Client: My nanobody is aimed at a bacterial PilZ domain-containing protein. Residues are numbered sequentially along each chain.

Target: MAYTGPERRRYPRIDGRFVVSYRLLDDENNVDVTQTKNLSIGGLLFTTNRPFEVGSNIALEIRLPYDRSPIMLICKVVDSREITKNLIYDTRVKFIATDKRHIKTLSQTVDFYLKKGDTK

Starting nanobody: EVQLQASGGGLVQAGGSLRLSCAASGSVYSLGISAWYRQSPGKERELVAKSSNLETEIADSVKGRFTISNDAAKNTVDLQMNSLKPEDTAVYYCNAWVLFKGRFRMPIKNVWGQGTQVTVSS

How does it sit?

Consultant: All structures here, and all effects on binding, are computed rather than measured. In CDR1, the binder's Y29 lies against target M72, D99 and R101, and its I33 against target I74 and I96. CDR2 hydrogen-bonds to the backbone of target I96, while its E55 forms salt bridges with target K76 and K94. CDR3 covers target L25, M72 and I74, and its M106 reaches the strands carrying target R23 and E61. Each step mutates the template, the best design so far.

Client: What does Y29→S/L99→I do?

Consultant: The result is expected to be a much stronger binder and becomes the template. Serine trades the ring's broad contact for a hydrogen bond to target D99. Isoleucine stays against target M72 and I74 and adds T98. A small polar group plausibly suits the charged loop, but either mutation could be responsible.

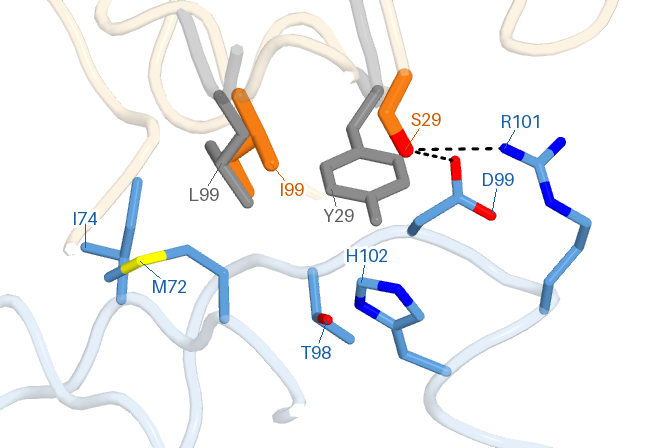
Y29→S/L99→I near target M72, I74 and D99, with old side chains gray, new ones orange and target residues blue. Each close-up shows one of several predicted models, with close polar atoms joined by dashes; a bond that most other predictions lack is treated as absent in the text.

Client: What about L54→I?

Consultant: It is predicted to be harmless, with no gain, so the template stays. The side chain shifts from target F95 toward K94 but keeps I96, which apparently accepts either hydrophobic shape.

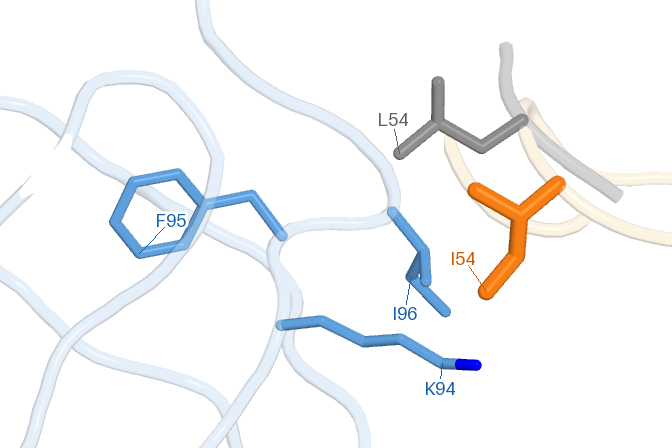
L54→I beside target K94, F95 and I96.

Client: And S30→R/I99→F?

Consultant: Predicted binding holds level, and neither is kept. Where serine hardly reached, arginine hydrogen-bonds to the backbone of target T98. Phenylalanine retains isoleucine's partners and adds target L73 and A97. Extra contacts need not bring an advantage.

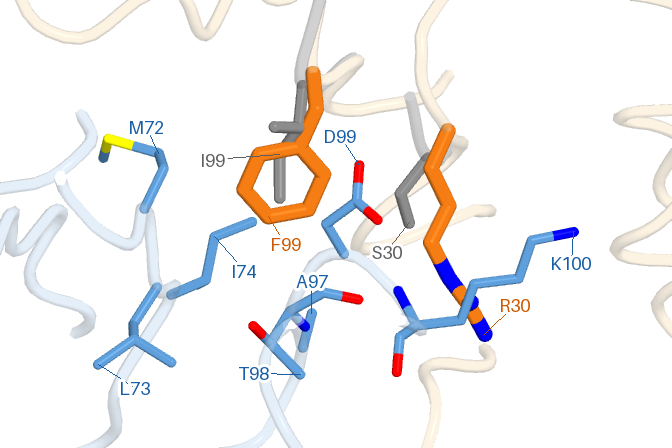
S30→R/I99→F around target M72, I74 and T98.

Client: How does I99→N fare?

Consultant: It is predicted to be very harmful. Asparagine only grazes target M72 and loses I74 and T98. Leucine, isoleucine and phenylalanine all cover the nonpolar M72 and I74 patch, so this position seems to need a hydrophobic side chain.

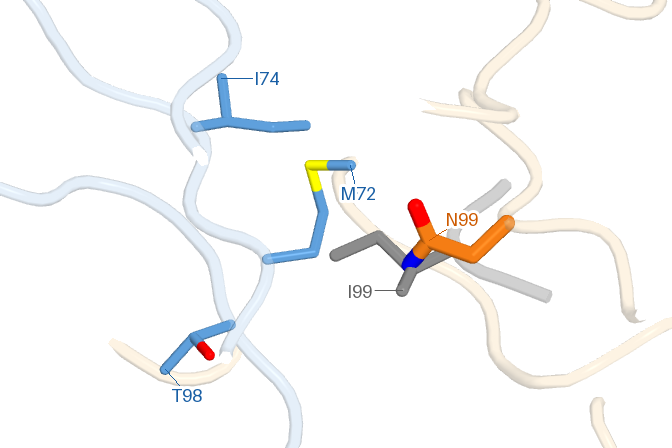
I99→N facing target M72, I74 and T98.

Client: What happens with N53→Y?

Consultant: It is predicted to diminish binding sharply. Tyrosine keeps the backbone bond to target I96, adds one to I41, and touches F95 through T98 as well as I103. However, the binder's L54 loses target I96 and its E55 loses target K76, so the ring may displace CDR2.

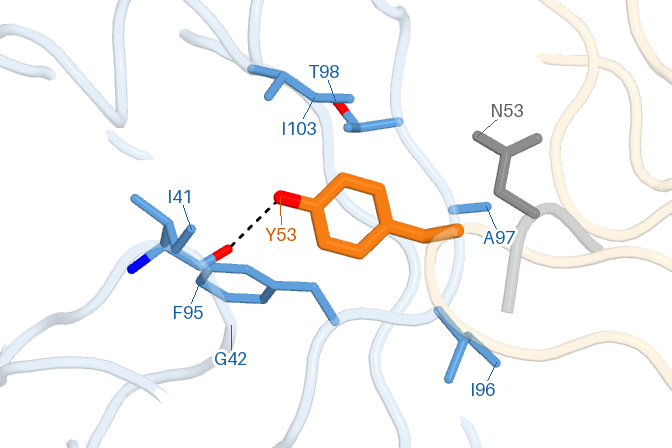
N53→Y among target I41, F95, I96 and I103.

Client: And G32→F?

Consultant: This is expected to be a far weaker binder. Glycine scarcely met the target, whereas phenylalanine spreads across target M72 to I74 and A97 to D99. The binder's S29 bond and one E55 salt bridge disappear. Perhaps the rigid ring is too bulky for the space.

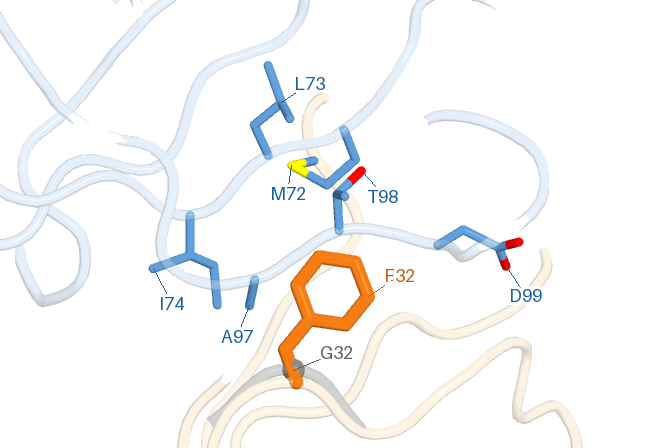
G32→F near target M72, I74, A97 and D99.

Client: What does I33→W do?

Consultant: No real change in binding is predicted, and I33 stays. Tryptophan gives up target I74, keeps I96 and hydrogen-bonds to N57, which may offset the loss.

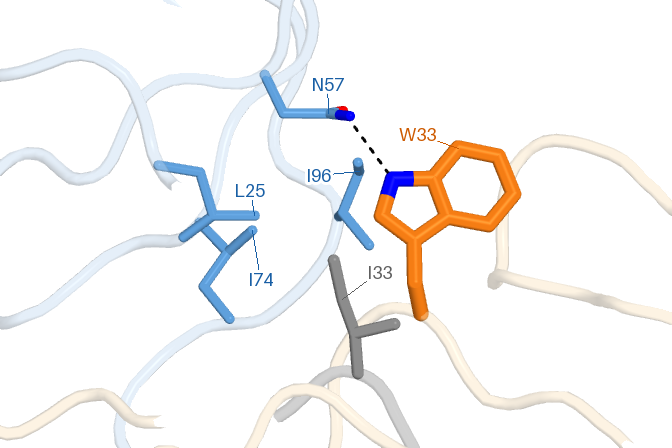
I33→W with target N57, I74 and I96.

Client: What about L54→D/M106→V?

Consultant: Together they are predicted to be very harmful. Aspartate abandons target F95 and I96, and the binder's E55 loses both salt bridges. Valine still reaches target R23 and A59 but loses Y22, E61 and M72. A charge beside hydrophobic residues and a shorter reach could both be costly.

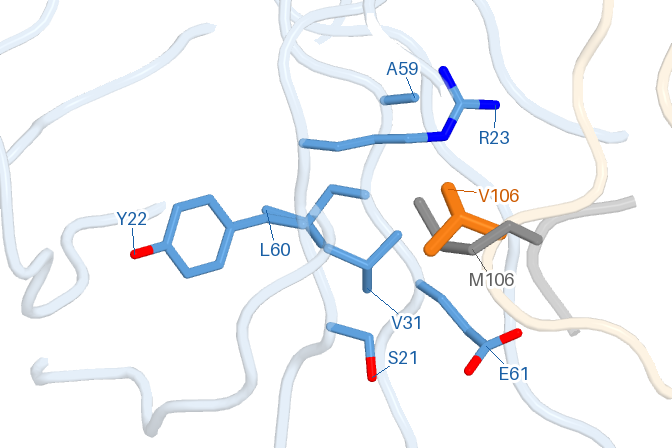
M106→V near target R23, A59 and E61.

Client: And S29→D/S30→I?

Consultant: The pair is predicted to diminish binding greatly, and no reliable pose emerges, so the new contacts are unknown. The binder's S29 was bonded to target D99, and its S30 barely reached that loop. An aspartate might repel D99, though isoleucine could contribute too.

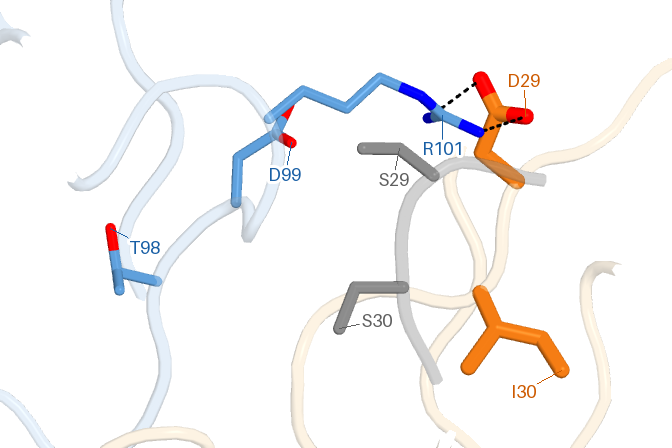
S29→D/S30→I with target T98, D99 and R101.

Client: How does I108→W fare?

Consultant: A much weaker binder is expected. Tryptophan keeps target M72 and I74 and adds L25 and L73, but the binder's I99 loses target I74 and its M106 loses target M72. The large ring probably crowds its neighbors.

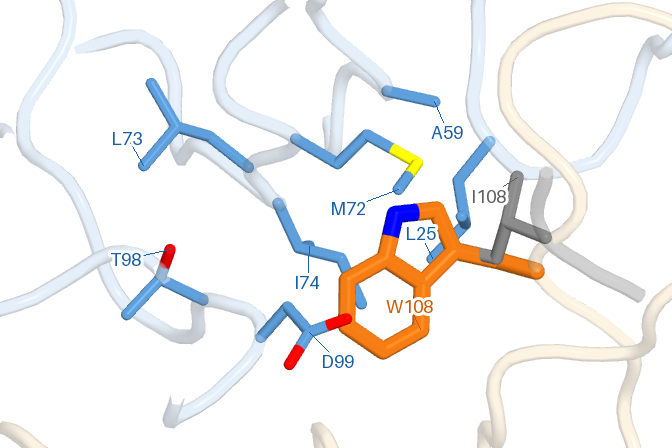
I108→W among target L25, M72, L73 and I74.

Client: What comes of S30→T/E55→Q?

Consultant: They are predicted to be harmless but no improvement, so neither is adopted. Threonine gains hydrogen bonds to the backbone of target T98 and K100. Glutamine replaces both salt bridges with a hydrogen bond to target K76, suggesting that the charge is dispensable.

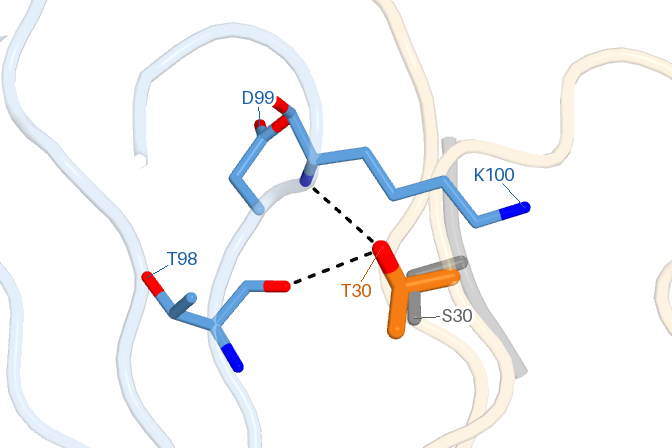
S30→T beside target T98, D99 and K100.

Client: And I99→F/I108→A?

Consultant: That combination is predicted to diminish binding. Phenylalanine keeps isoleucine's contacts and adds target A97 and D99, while alanine lets go of target M72 and I74. Since F99 was tolerated alongside R30, the missing bulk at binder position 108 is the likelier cause.

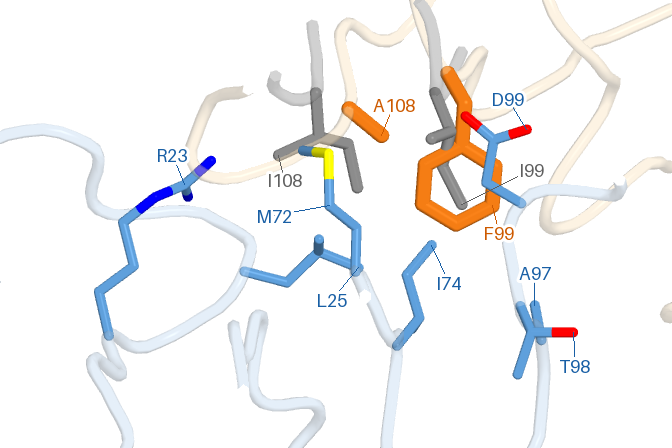
I99→F/I108→A around target R23, M72 and I74.

Client: What does G32→L do?

Consultant: It is predicted to boost binding and joins the template. Leucine rests against target I74 and T98, where glycine offered almost nothing, and the binder's I33, S52 and L54 gain contact with target A97. It seems to fill a gap that phenylalanine overfills. The binder's S29 bond and the salt bridge to target K76 are lost here too, so those losses hardly explain phenylalanine's result.

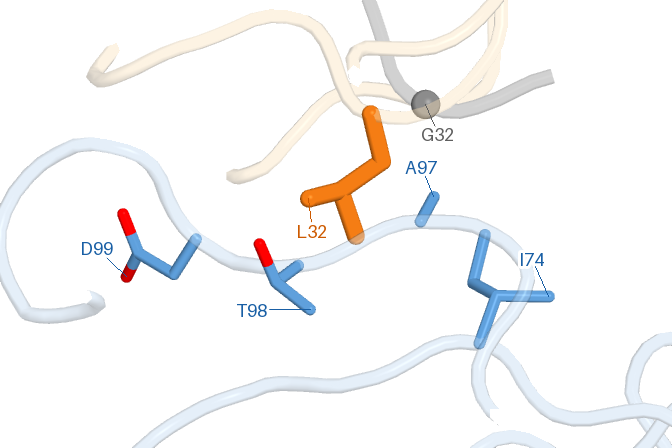
G32→L beside target I74, A97 and T98.

Client: What about W97→G?

Consultant: This is expected to be a weaker binder than the new template. Tryptophan covered target L25 and I74, while glycine only brushes I74, probably leaving hydrophobic surface exposed. The binder's K50 also comes near the similarly charged target K76.

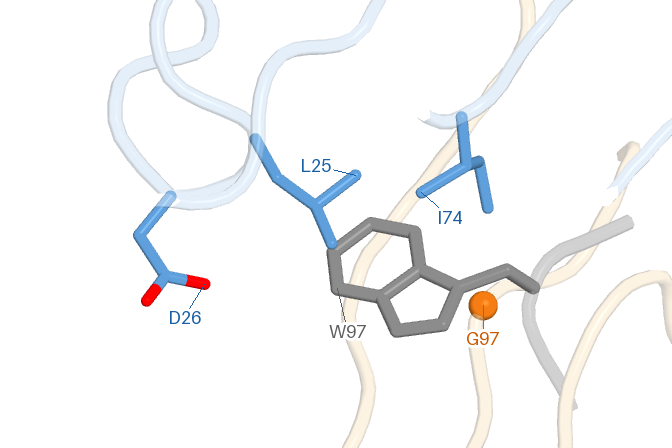
W97→G near target L25, D26 and I74.

Client: And I33→T/I108→S?

Consultant: They are predicted to be severely harmful, and no dependable pose is found. The binder's I33 lay against target I74, I96 and A97, and its I108 against target M72. Making both smaller and polar plausibly strips the hydrophobic center, though their shares cannot be separated.

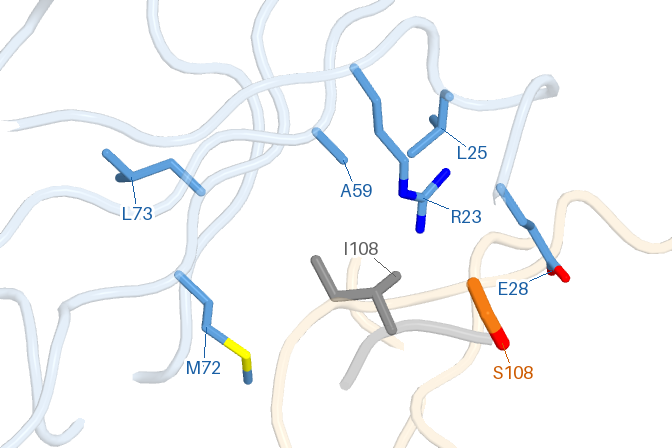
I108→S with target R23, L25 and M72.

Client: How does S30→Y/S52→K fare?

Consultant: A far weaker binder is expected. Tyrosine makes firmer contact with target D99 and reaches H102, but lysine loses serine's hydrogen bond to the target I96 backbone. The binder's L54 also leaves target F95 to A97. Lysine may be too long to sit there, although it is not tested alone.

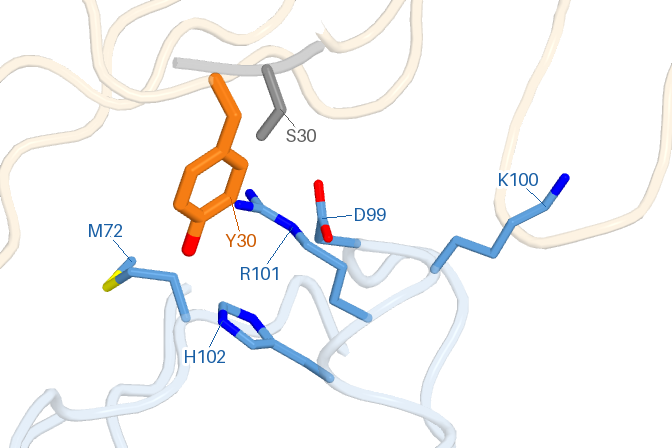
S30→Y beside target D99 and H102.

Client: What happens with P107→R?

Consultant: It is predicted to be harmful. Proline sat against target M72, whereas arginine merely skims M72 and E28. The binder's R105 gains a salt bridge to target E61, but its M106 loses target S21, V31 and A59. Proline's rigidity may hold that methionine in place.

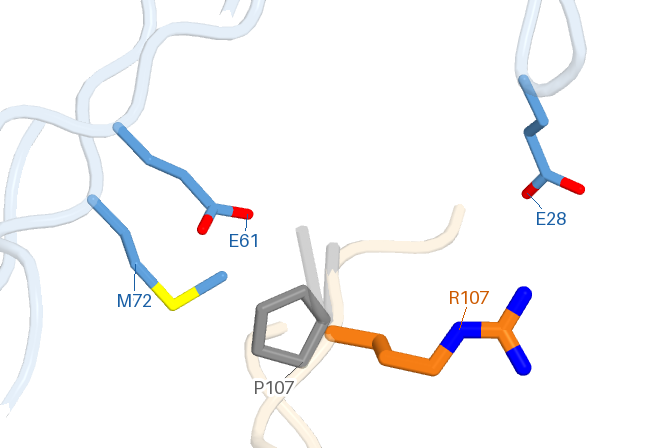
P107→R near target E28, E61 and M72.

Client: And L32→M/E55→V?

Consultant: Predicted binding is about unchanged, so the template stands. Methionine extends leucine's contacts to the same target residues phenylalanine reached, and its flexibility may be why it is tolerated. Valine nearly loses the contact that glutamate had with target I96.

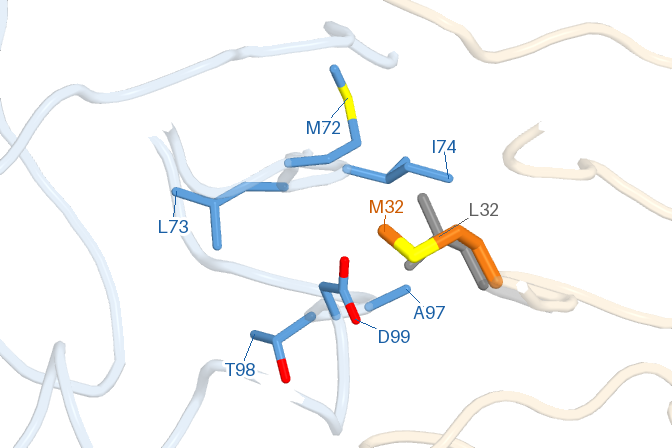
L32→M among target M72, I74, A97 and T98.

Client: Which design is best overall?

Consultant: The one carrying Y29→S/G32→L/L99→I. It is expected to be a much stronger binder than the start, with moderate confidence in its modelled interface.

Final nanobody: EVQLQASGGGLVQAGGSLRLSCAASGSVSSLLISAWYRQSPGKERELVAKSSNLETEIADSVKGRFTISNDAAKNTVDLQMNSLKPEDTAVYYCNAWVIFKGRFRMPIKNVWGQGTQVTVSS

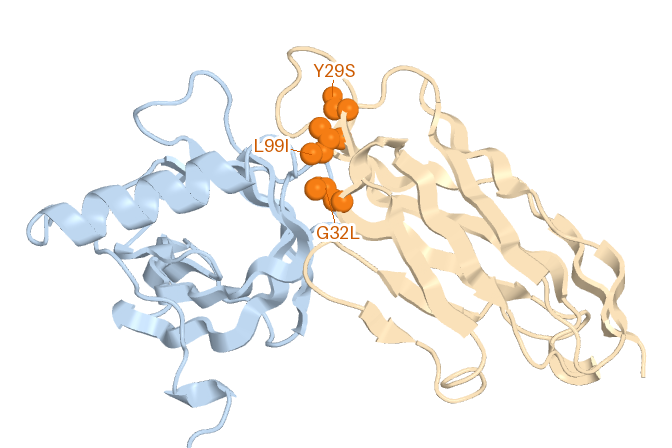
The final complex, with the target pale blue, the binder pale orange and side chains that differ from the start as orange spheres.

Client: What does this target want from a binder?

Consultant: The predictions favor hydrophobic cover of target L25, M72, I74 and I96. On the binder, that means leucine or methionine at 32, nonpolar bulk at 33 and 99, tryptophan at 97 and a mid-sized isoleucine at 108. They also favor keeping M106 and P107, which span the target surface from R23 to M72. In CDR2, compact S52 and N53 bond to the target backbone, with leucine or isoleucine at 54. Serine suits position 29, while 30 and 55 look more permissive.

The predictions argue against rings at binder positions 32, 53 and 108, a polar side chain at 99, and giving up W97 or P107. On the less certain evidence of paired mutations, they also disfavor aspartate at 29 or 54, lysine at 52, and shrinking 33, 106 or 108.